# Binding a charged helical surface on the penicillinase repressor

A binder for this site on the penicillinase repressor faces a mixed surface. Nonpolar side chains and threonines lie among arginines and acidic residues, so covering the greasy parts also means finding partners for polar groups that lose their water.

Target sequence: MRVDIPPSYPWGVYLDEGGGPYDEPPRGKGIHVRRLGELEAEIMDRLWAWQRPATVREIVDDINRGRRVAYTTVMTVADILHRKDWLRREKAGRAWLYEPVRSREEYTAGLMRDALGDSQDRPAALLRFVEVISDEDMAALDAALRATRGGQPEDPGAGPGGGGA

Starting binder, 83 residues in four helices: ESSAEYFEKNFDELDEDDYEILREGLTKVLEGAGEKSLEEILKEFEKIFKDFEKKYGKPLPKEELELLKKEMKKLVKYYKKNQ

Modelled complex:
């Protein structure tokens, strides 16, 4: 499977093209990025967008606006996500309230880190990445790098403290 | 009728512990999927629902059971590959 996060994945509609978990073919590019399955993504996308704890019923009702899904299926997958530390939960009366342990951005950053970590030549992989991202994302990356460098030394042990200051 | 409506309508007085047993049982079946055939796994799912039906006397509608089976097949395939 391509390591790319589908456009609908973090921000919107989730396509039901294989039904349930993705059977991701390898891309032939040597990338082994852990991905959420179809239903896992549908659950996480909603919880990330809602920015509040929610019940299985609320998740099921929202998915069912677009397609049929069984309550017990969503219940089971949410519990698996909890056991894998994707979700935390707390009891509220008779129901569990679920919410993400990590933000969508933390998840995305993790995927990027894992993809880069699979490379035998990370500088070359980064060069290729910069060549294919949009101008908008390049500007965002550049701004992020400036903010990080401007706020902290690059490495504590590299001797950056005496540099330009 | 969605399964969420079915559960709410038919299990208003469901013991919270029994609901947790159902949840835990289904999760354990999926976590153990890598060692078993799909047929064995589906049989375990059916047993869980049969035991639940026996206790409460309220079977899932046939259409919802078939939807559940279809979805569980996809989940089993996914979790066997990724566990």
């Amino acid at each position: 499977m391509r390591v790319d996060i589908p456009p609908s994945y973090p921000w919107g509609v989730y396509l039901d093209e294989g039904g349930g978990p993705y059977d991701e073919p390898p891309r032939g590019k040597g990338i082994h990025v852990r991905r959420l399955g179809e239903l896992e993504a549908e659950i996480m996308d909603r919880l990330w967008a809602w920015q509040r704890p929610a019940t299985v019923r609320e998740i099921v009702d929202d998915i069912n606006r677009g397609r049929r899904v069984a309550y017990t299926t969503v219940m089971t997958v949410a519990d698996i996500l909890h056991r894998k530390d994707w979700l935390r939960r707390e009891k509220a009366g008779r129901a569990w309230l679920y919410e993400p342990v990590r933000s969508r951005e933390e998840y995305t950053a993790g995927l990027m880190r894992d993809a880069l970590g699979d490379s035998q030549d990370r500088p070359a992989a980064l060069l290729r990445f910069v060549e294919v991202i949009s101008d908008e994302d390049m500007a965002a990356l550049d701004a992020a790098l400036r903010a990080t460098r401007g706020g902290q030394p690059e490495d504590p042990g590299a001797g950056p403290g005496g540099g330009g200051a | 009728e969605s399964s969420a409506e079915y559960f709410e309508k038919n299990f208003d007085e469901l013991d919270e512990d029994d609901y947790e047993i159902l949840r835990e049982g289904l999760t354990k079946v999926l976590e153990g999927a890598g060692e078993k055939s799909l047929e064995e796994i589906l049989k375990e799912f059916e047993k869980i629902f049969k035991d639940f039906e026996k206790k409460y006397g309220k079977p899932l509608p046939k259409e919802e059971l078939e939807l559940l089976k279809k979805e569980m097949k996809k989940l089993v395939k996914y979790y066997k590959k990724n566990q």

Every structure and outcome here is computed, and none comes from a measurement. Each variant is made from the best design so far and compared with it.

## The polar rim and the central helix

Q: Do the binder mutations E31R, E64K and E71Y together strengthen its hold on the target?

A: No, predicted binding gets far weaker, and no reliable pose emerges. Binder E31 in helix 2 and E64 in helix 4 start out paired with target R83 and R68, respectively, while E71 hydrogen-bonds to target T73 and the A70 backbone. Reversing charges beside arginines probably hurts, but no single mutation can be blamed.

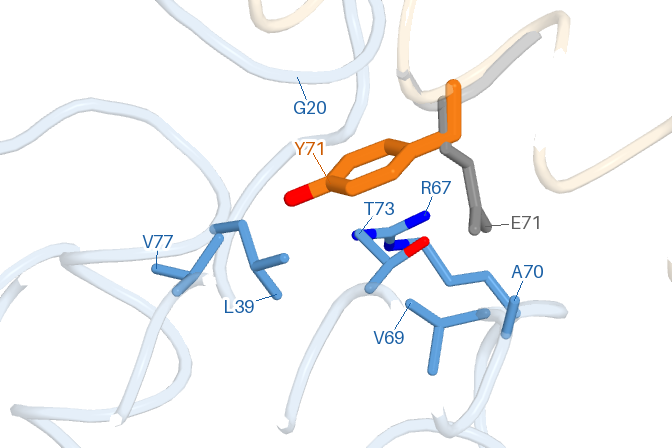
E71Y overlaid on the earlier pose near target V69, A70 and T73, with the old side chain gray, the new one orange and target residues blue. Each close-up shows one of several predicted models, with close polar atoms joined by dashes; some don't hold up in repeat predictions, and the text doesn't count them.

Q: Label the A4L variant, in helix 1, as gain, loss or neutral for binding.

A: A predicted gain, and A4L is carried forward. Alanine rests against target R57 and Y71, whereas leucine only grazes D61. Binder L68 picks up target T72 as F7 and F49 leave it. These contacts do not readily explain the gain.

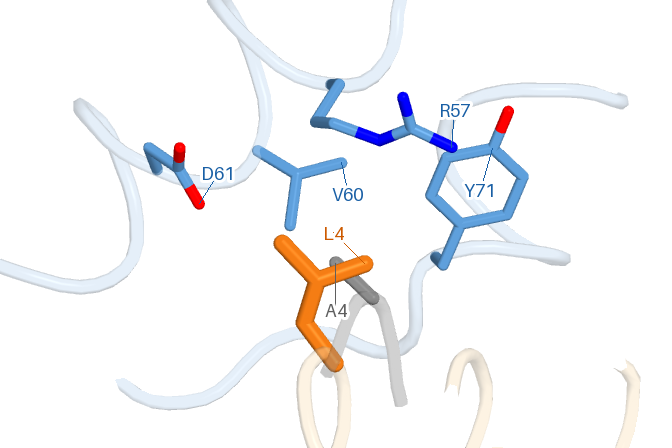
A4L near target R57, D61 and Y71.

Q: Consider L26Y in binder helix 2. Is it worth making?

A: Probably not; binding is predicted to fall sharply. Leucine lies against target T76, and with tyrosine the binder cannot be placed with confidence. The larger ring may not fit here.

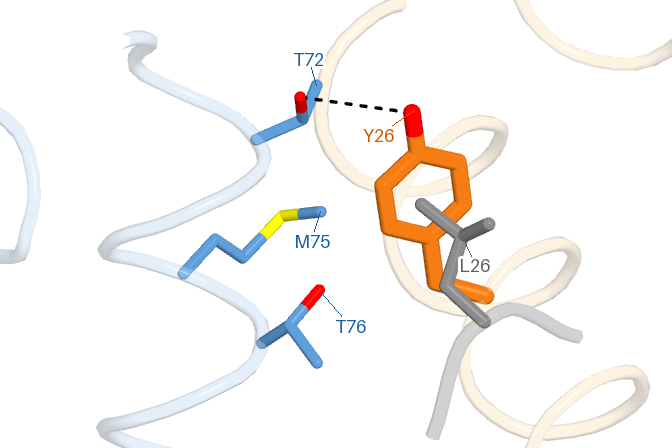
L26Y beside target T72, M75 and T76.

Q: Does pairing L4M in helix 1 with L67S in helix 4 tighten binding?

A: No, modelled binding weakens. Methionine reaches target R68 in a shifted pose, but serine gives up leucine's packing against target V69 and A70. Binder E71 also loses its hydrogen bond to the A70 backbone, suggesting a looser grip on that loop.

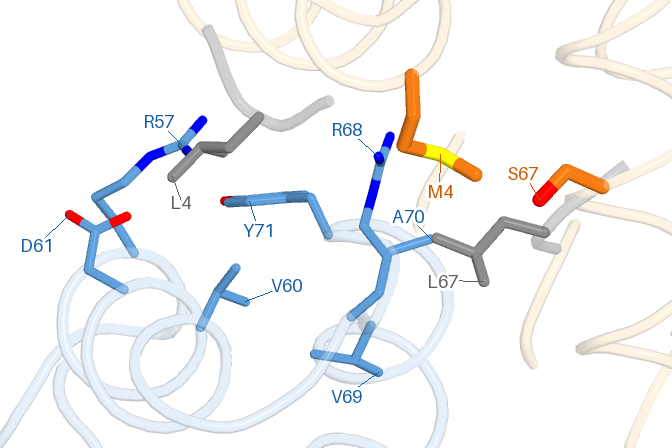
L67S and L4M with target D61, R68, V69 and A70.

Q: Is E16W, in helix 2, a gain, a loss or neutral?

A: A predicted loss. Glutamate touches target K91, and tryptophan spreads across K91, R94, A95 and W96. However, the binder moves and its L26 leaves target T76, so the wider local contact may come at the expense of fit elsewhere.

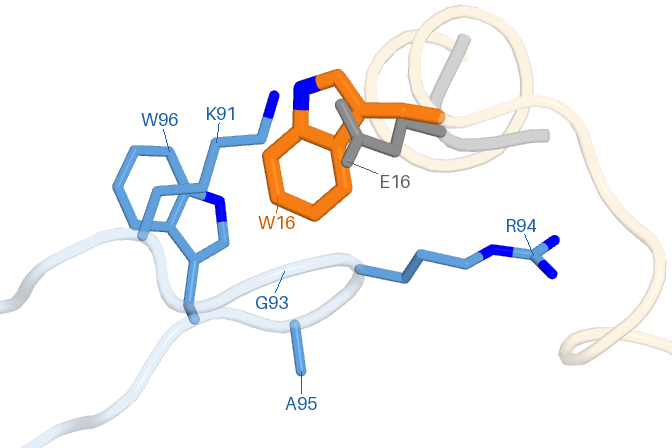
E16W beside target K91, R94, A95 and W96.

Q: Would S3I with L4F, both in helix 1, be worthwhile?

A: Probably not; weaker binding is expected. The old residues brush target R68 and D61, and neither replacement finds a lasting partner. The added nonpolar surface appears to go unused.

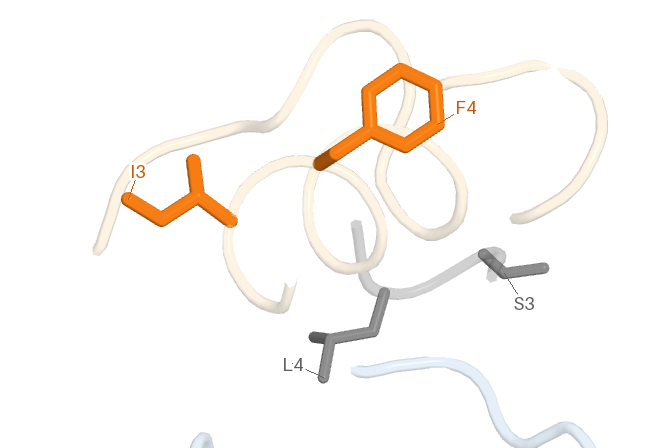
L4F and S3I, with the old binder overlaid on the new pose.

Q: Does E8F in helix 1, combined with E31Y in helix 2, improve the hold?

A: No, predicted binding is much weaker. Binder position 8 goes from skimming target R57 to hydrogen-bonding with it through the backbone and lying against Y71 and T72. Binder Y31 meets target I80 and R83 but sacrifices the salt bridge to R83. The pose moves, and the new packing apparently cannot repay what is lost.

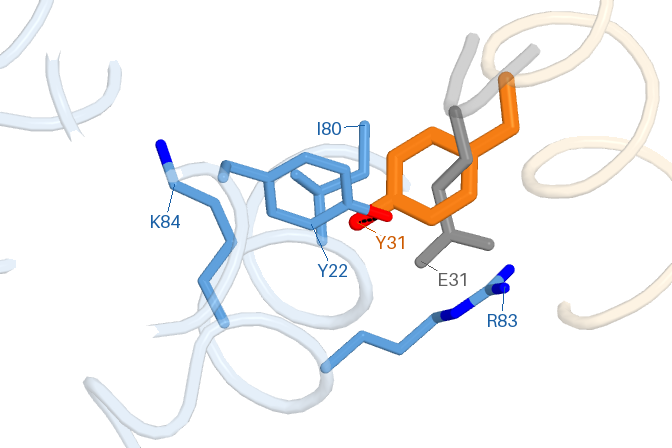
E31Y near target I80, R83 and K84.

Q: Classify R23M, in helix 2, as gain, loss or neutral.

A: A large predicted loss. Methionine keeps arginine's packing against target M75 and D79 and removes a positive charge near target R89, but it cannot form the salt bridge to D79. Binder E31 also loses its bridge to target R83 as the pose shifts. Charge pairing seems to help position this helix.

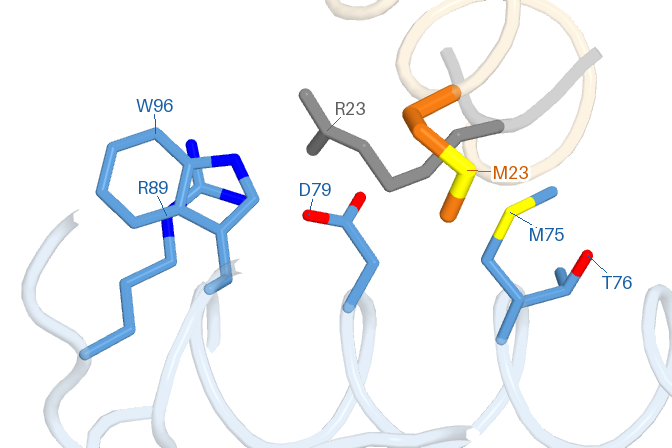
R23M among target M75, T76, D79 and R89.

## Helix 4 and the neighboring contacts of helix 2

Q: What about L22F and E31Y in helix 2, plus E71S in helix 4? Worth it?

A: Probably not; a steep drop is predicted, with no dependable pose. The mutations enlarge a residue touching target T72, remove the salt bridge to R83 and shorten the hydrogen-bond partner of A70 and T73. Any of these could contribute.

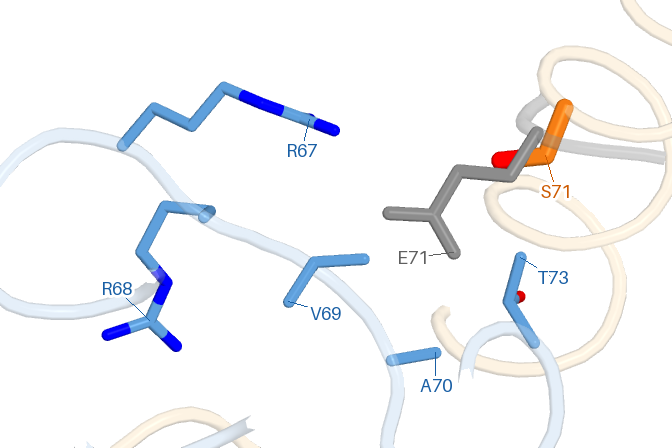
E71S overlaid on the earlier pose near target V69, A70 and T73.

Q: Do E64Y and L75F, both in helix 4, strengthen binding?

A: No, computed binding is far weaker, and the binder's placement is uncertain. Beforehand, binder E64 lightly touches target A70, Y71 and T72, and L75 sits against V77. The aromatic rings may crowd this face.

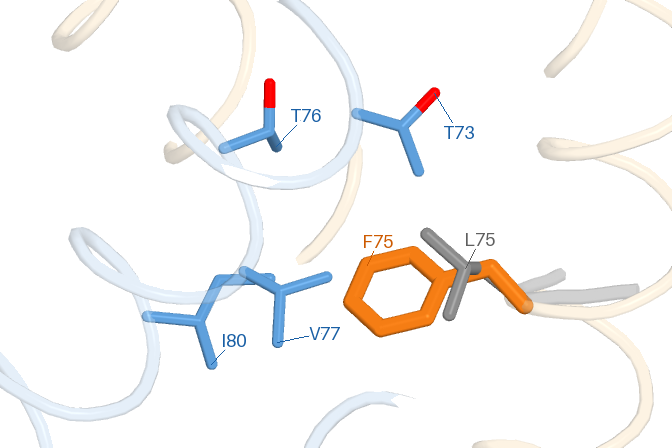
L75F overlaid on the earlier pose near target T73, T76, V77 and I80.

Q: Label the variant with F52Y in helix 3 and E71D in helix 4 as gain, loss or neutral.

A: A predicted gain, and both mutations are kept. Binder position 52 has no stable target contact before or after. Aspartate preserves the hydrogen bonds to target T73 and the A70 backbone, and in the adjusted pose binder E64 gains one to T72. The shorter acid may seat the helix better, although F52Y could also matter.

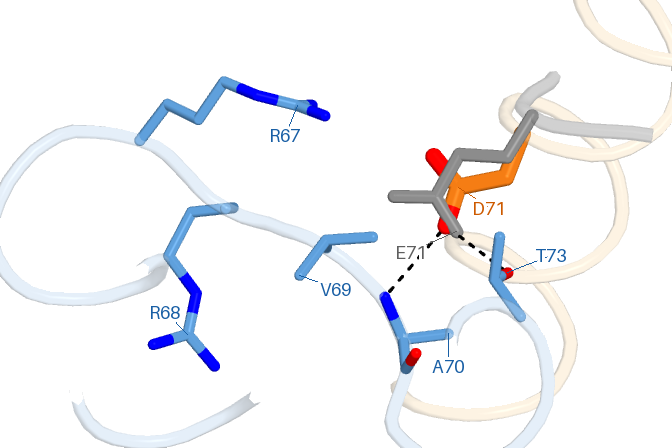
E71D beside target V69, A70 and T73.

Q: Is it worth combining L4A, T27S and E66K, in helices 1, 2 and 4?

A: Probably, yes. A gain is predicted, and all three are carried forward, undoing A4L. Serine retains threonine's hydrogen bond to target D79 and its contact with I80. Binder position 4 trades a faint touch on target R68 for one on R57, and position 66 still has no steady partner. The pose shifts so that binder S3 hydrogen-bonds to target D61 and F7 meets R57. That may explain the gain, but no mutation can be credited alone.

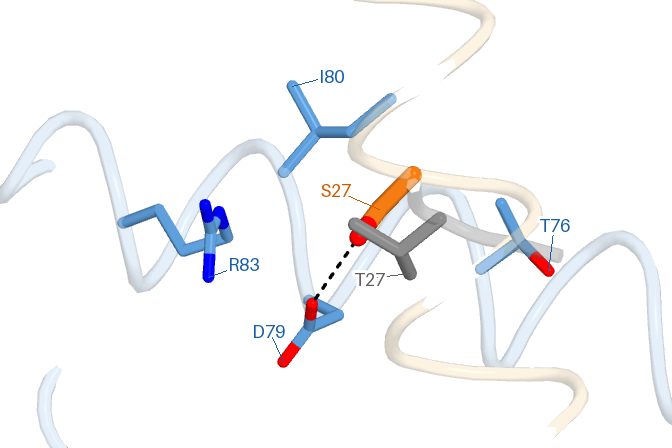
T27S near target D79, I80 and R83.

## The target's loops and the flanking charges

Q: Does E16W in helix 2, now with E64R in helix 4, give a firmer hold?

A: No, predicted binding falls greatly, leaving no trustworthy pose. In the best design so far, binder E16 hydrogen-bonds to target Y71 and the W96 backbone, while E64 bonds to T72 and the backbone of Y71 and T72. Neither replacement accepts hydrogen bonds as a carboxylate does, which plausibly matters.

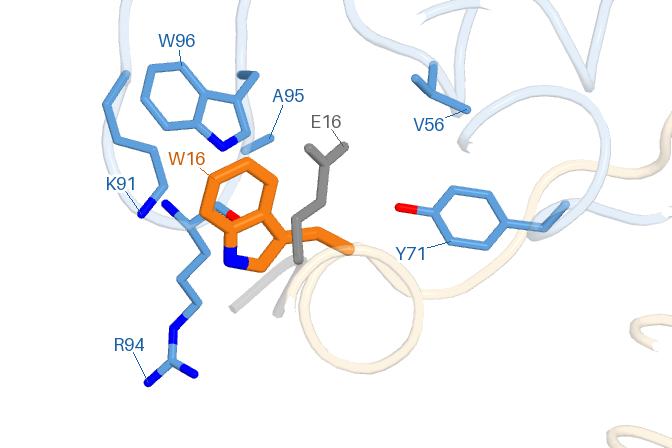
E16W overlaid on the earlier pose near target Y71, R94, A95 and W96.

Q: Gain, loss or neutral: where does L22N with E31R, both in helix 2, belong?

A: A loss is predicted. Asparagine drops leucine's light contacts with target T72, M75 and T76. Binder R31 puts a positive charge beside target R83 in place of a salt bridge, and helix 1 loses contacts with target D61 and R57. Repulsion is a likely contributor, though it is not tested alone.

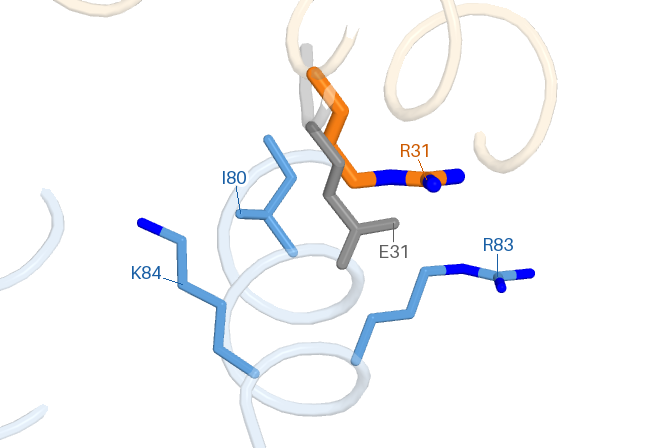
E31R beside target I80, R83 and K84.

Q: Consider L14S, in the loop after helix 1, with M72L in helix 4. Worth making?

A: Not for binding; little change is expected, and neither is kept. Binder position 14 leaves target R57 and Y71 to graze R94, and position 72 leaves target T73. Binder L67 regains target V69 in the altered pose, but the contacts do not show why the losses cost so little.

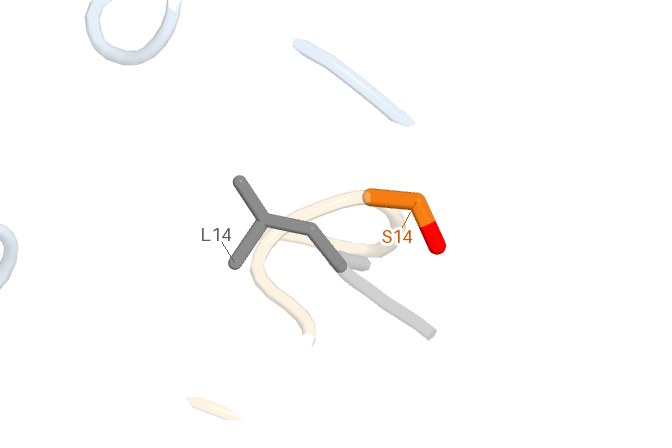
L14S, with the old binder overlaid on the new pose.

Q: Does L67F, in helix 4, strengthen the binder's grip?

A: No, modelled binding gets much weaker. Leucine touches target A70, and phenylalanine adds R68. Yet the binder shifts, with its S3 leaving target D61 and its F7 leaving R57. Fitting the ring may pull helix 1 out of position.

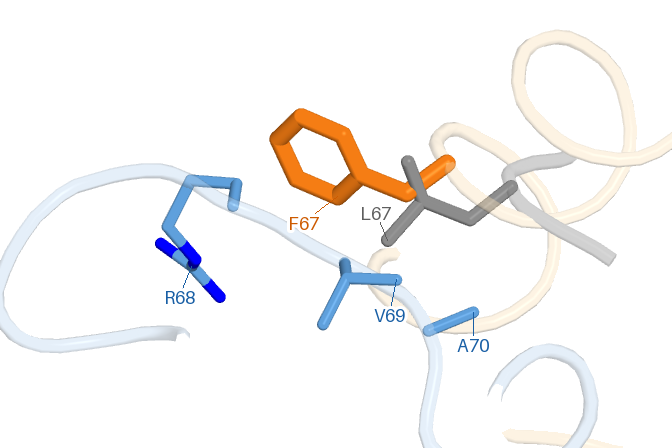
L67F beside target R68, V69 and A70.

Q: Label R23F in helix 2 with E64I in helix 4 as gain, loss or neutral.

A: A large predicted loss, with no convincing pose. These nonpolar side chains cannot reproduce arginine's salt bridge to target D79 or glutamate's hydrogen bonds at target Y71 and T72. The result agrees with R23M, although the two mutations' effects cannot be separated.

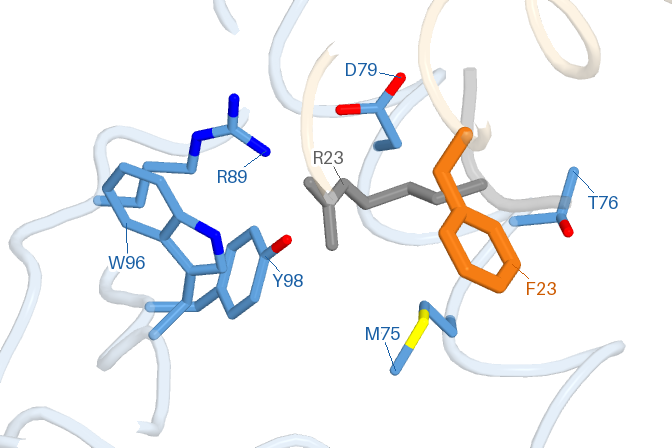
R23F overlaid on the earlier pose near target M75, D79 and R89.

## The whole interface

The best design overall carries T27S, F52Y, E66K and E71D, and it is predicted to bind far better than the start, with a confidently modelled interface.

Final sequence: ESSAEYFEKNFDELDEDDYEILREGLSKVLEGAGEKSLEEILKEFEKIFKDYEKKYGKPLPKEELKLLKKDMKKLVKYYKKNQ

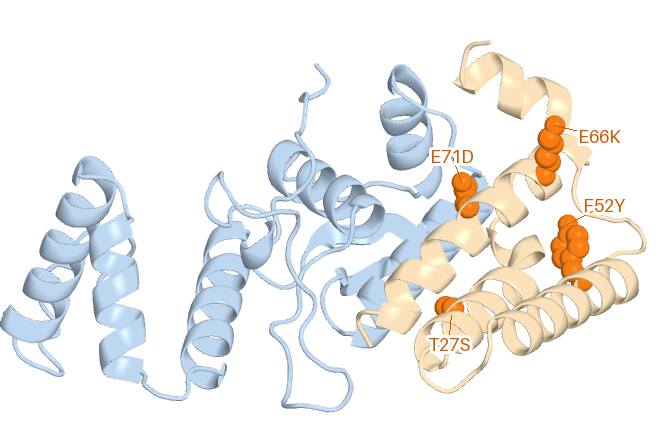
The final complex, with the target pale blue, the binder pale orange and the side chains that differ from the start as orange spheres.

Along binder helix 2, the predictions favor matched polar partners: arginine at 23 for target D79, glutamate at 31 for target R83, glutamate at 16 for target Y71 and the W96 backbone, and a small hydroxyl side chain at 27 for target D79. Single mutations support the choices at 16 and 23, while the others rest on combined changes.

Along helix 4, they favor acids at binder positions 64 and 71, which can accept hydrogen bonds from the backbone and threonines of the target's A70 to T73 stretch. Leucine is favored at binder positions 26 and 67, facing target T76 and A70, and less certainly at 75, facing V77. Binder Y78 and Y79 hydrogen-bond to target E40 in the model, but no variant tests them.

The predictions argue against removing these charged groups, putting a positive charge at binder position 31, or swapping the interface leucines for aromatic rings. Extra bulk can add local contacts while predicted binding falls, so each side chain is best judged by how the whole binder sits afterward.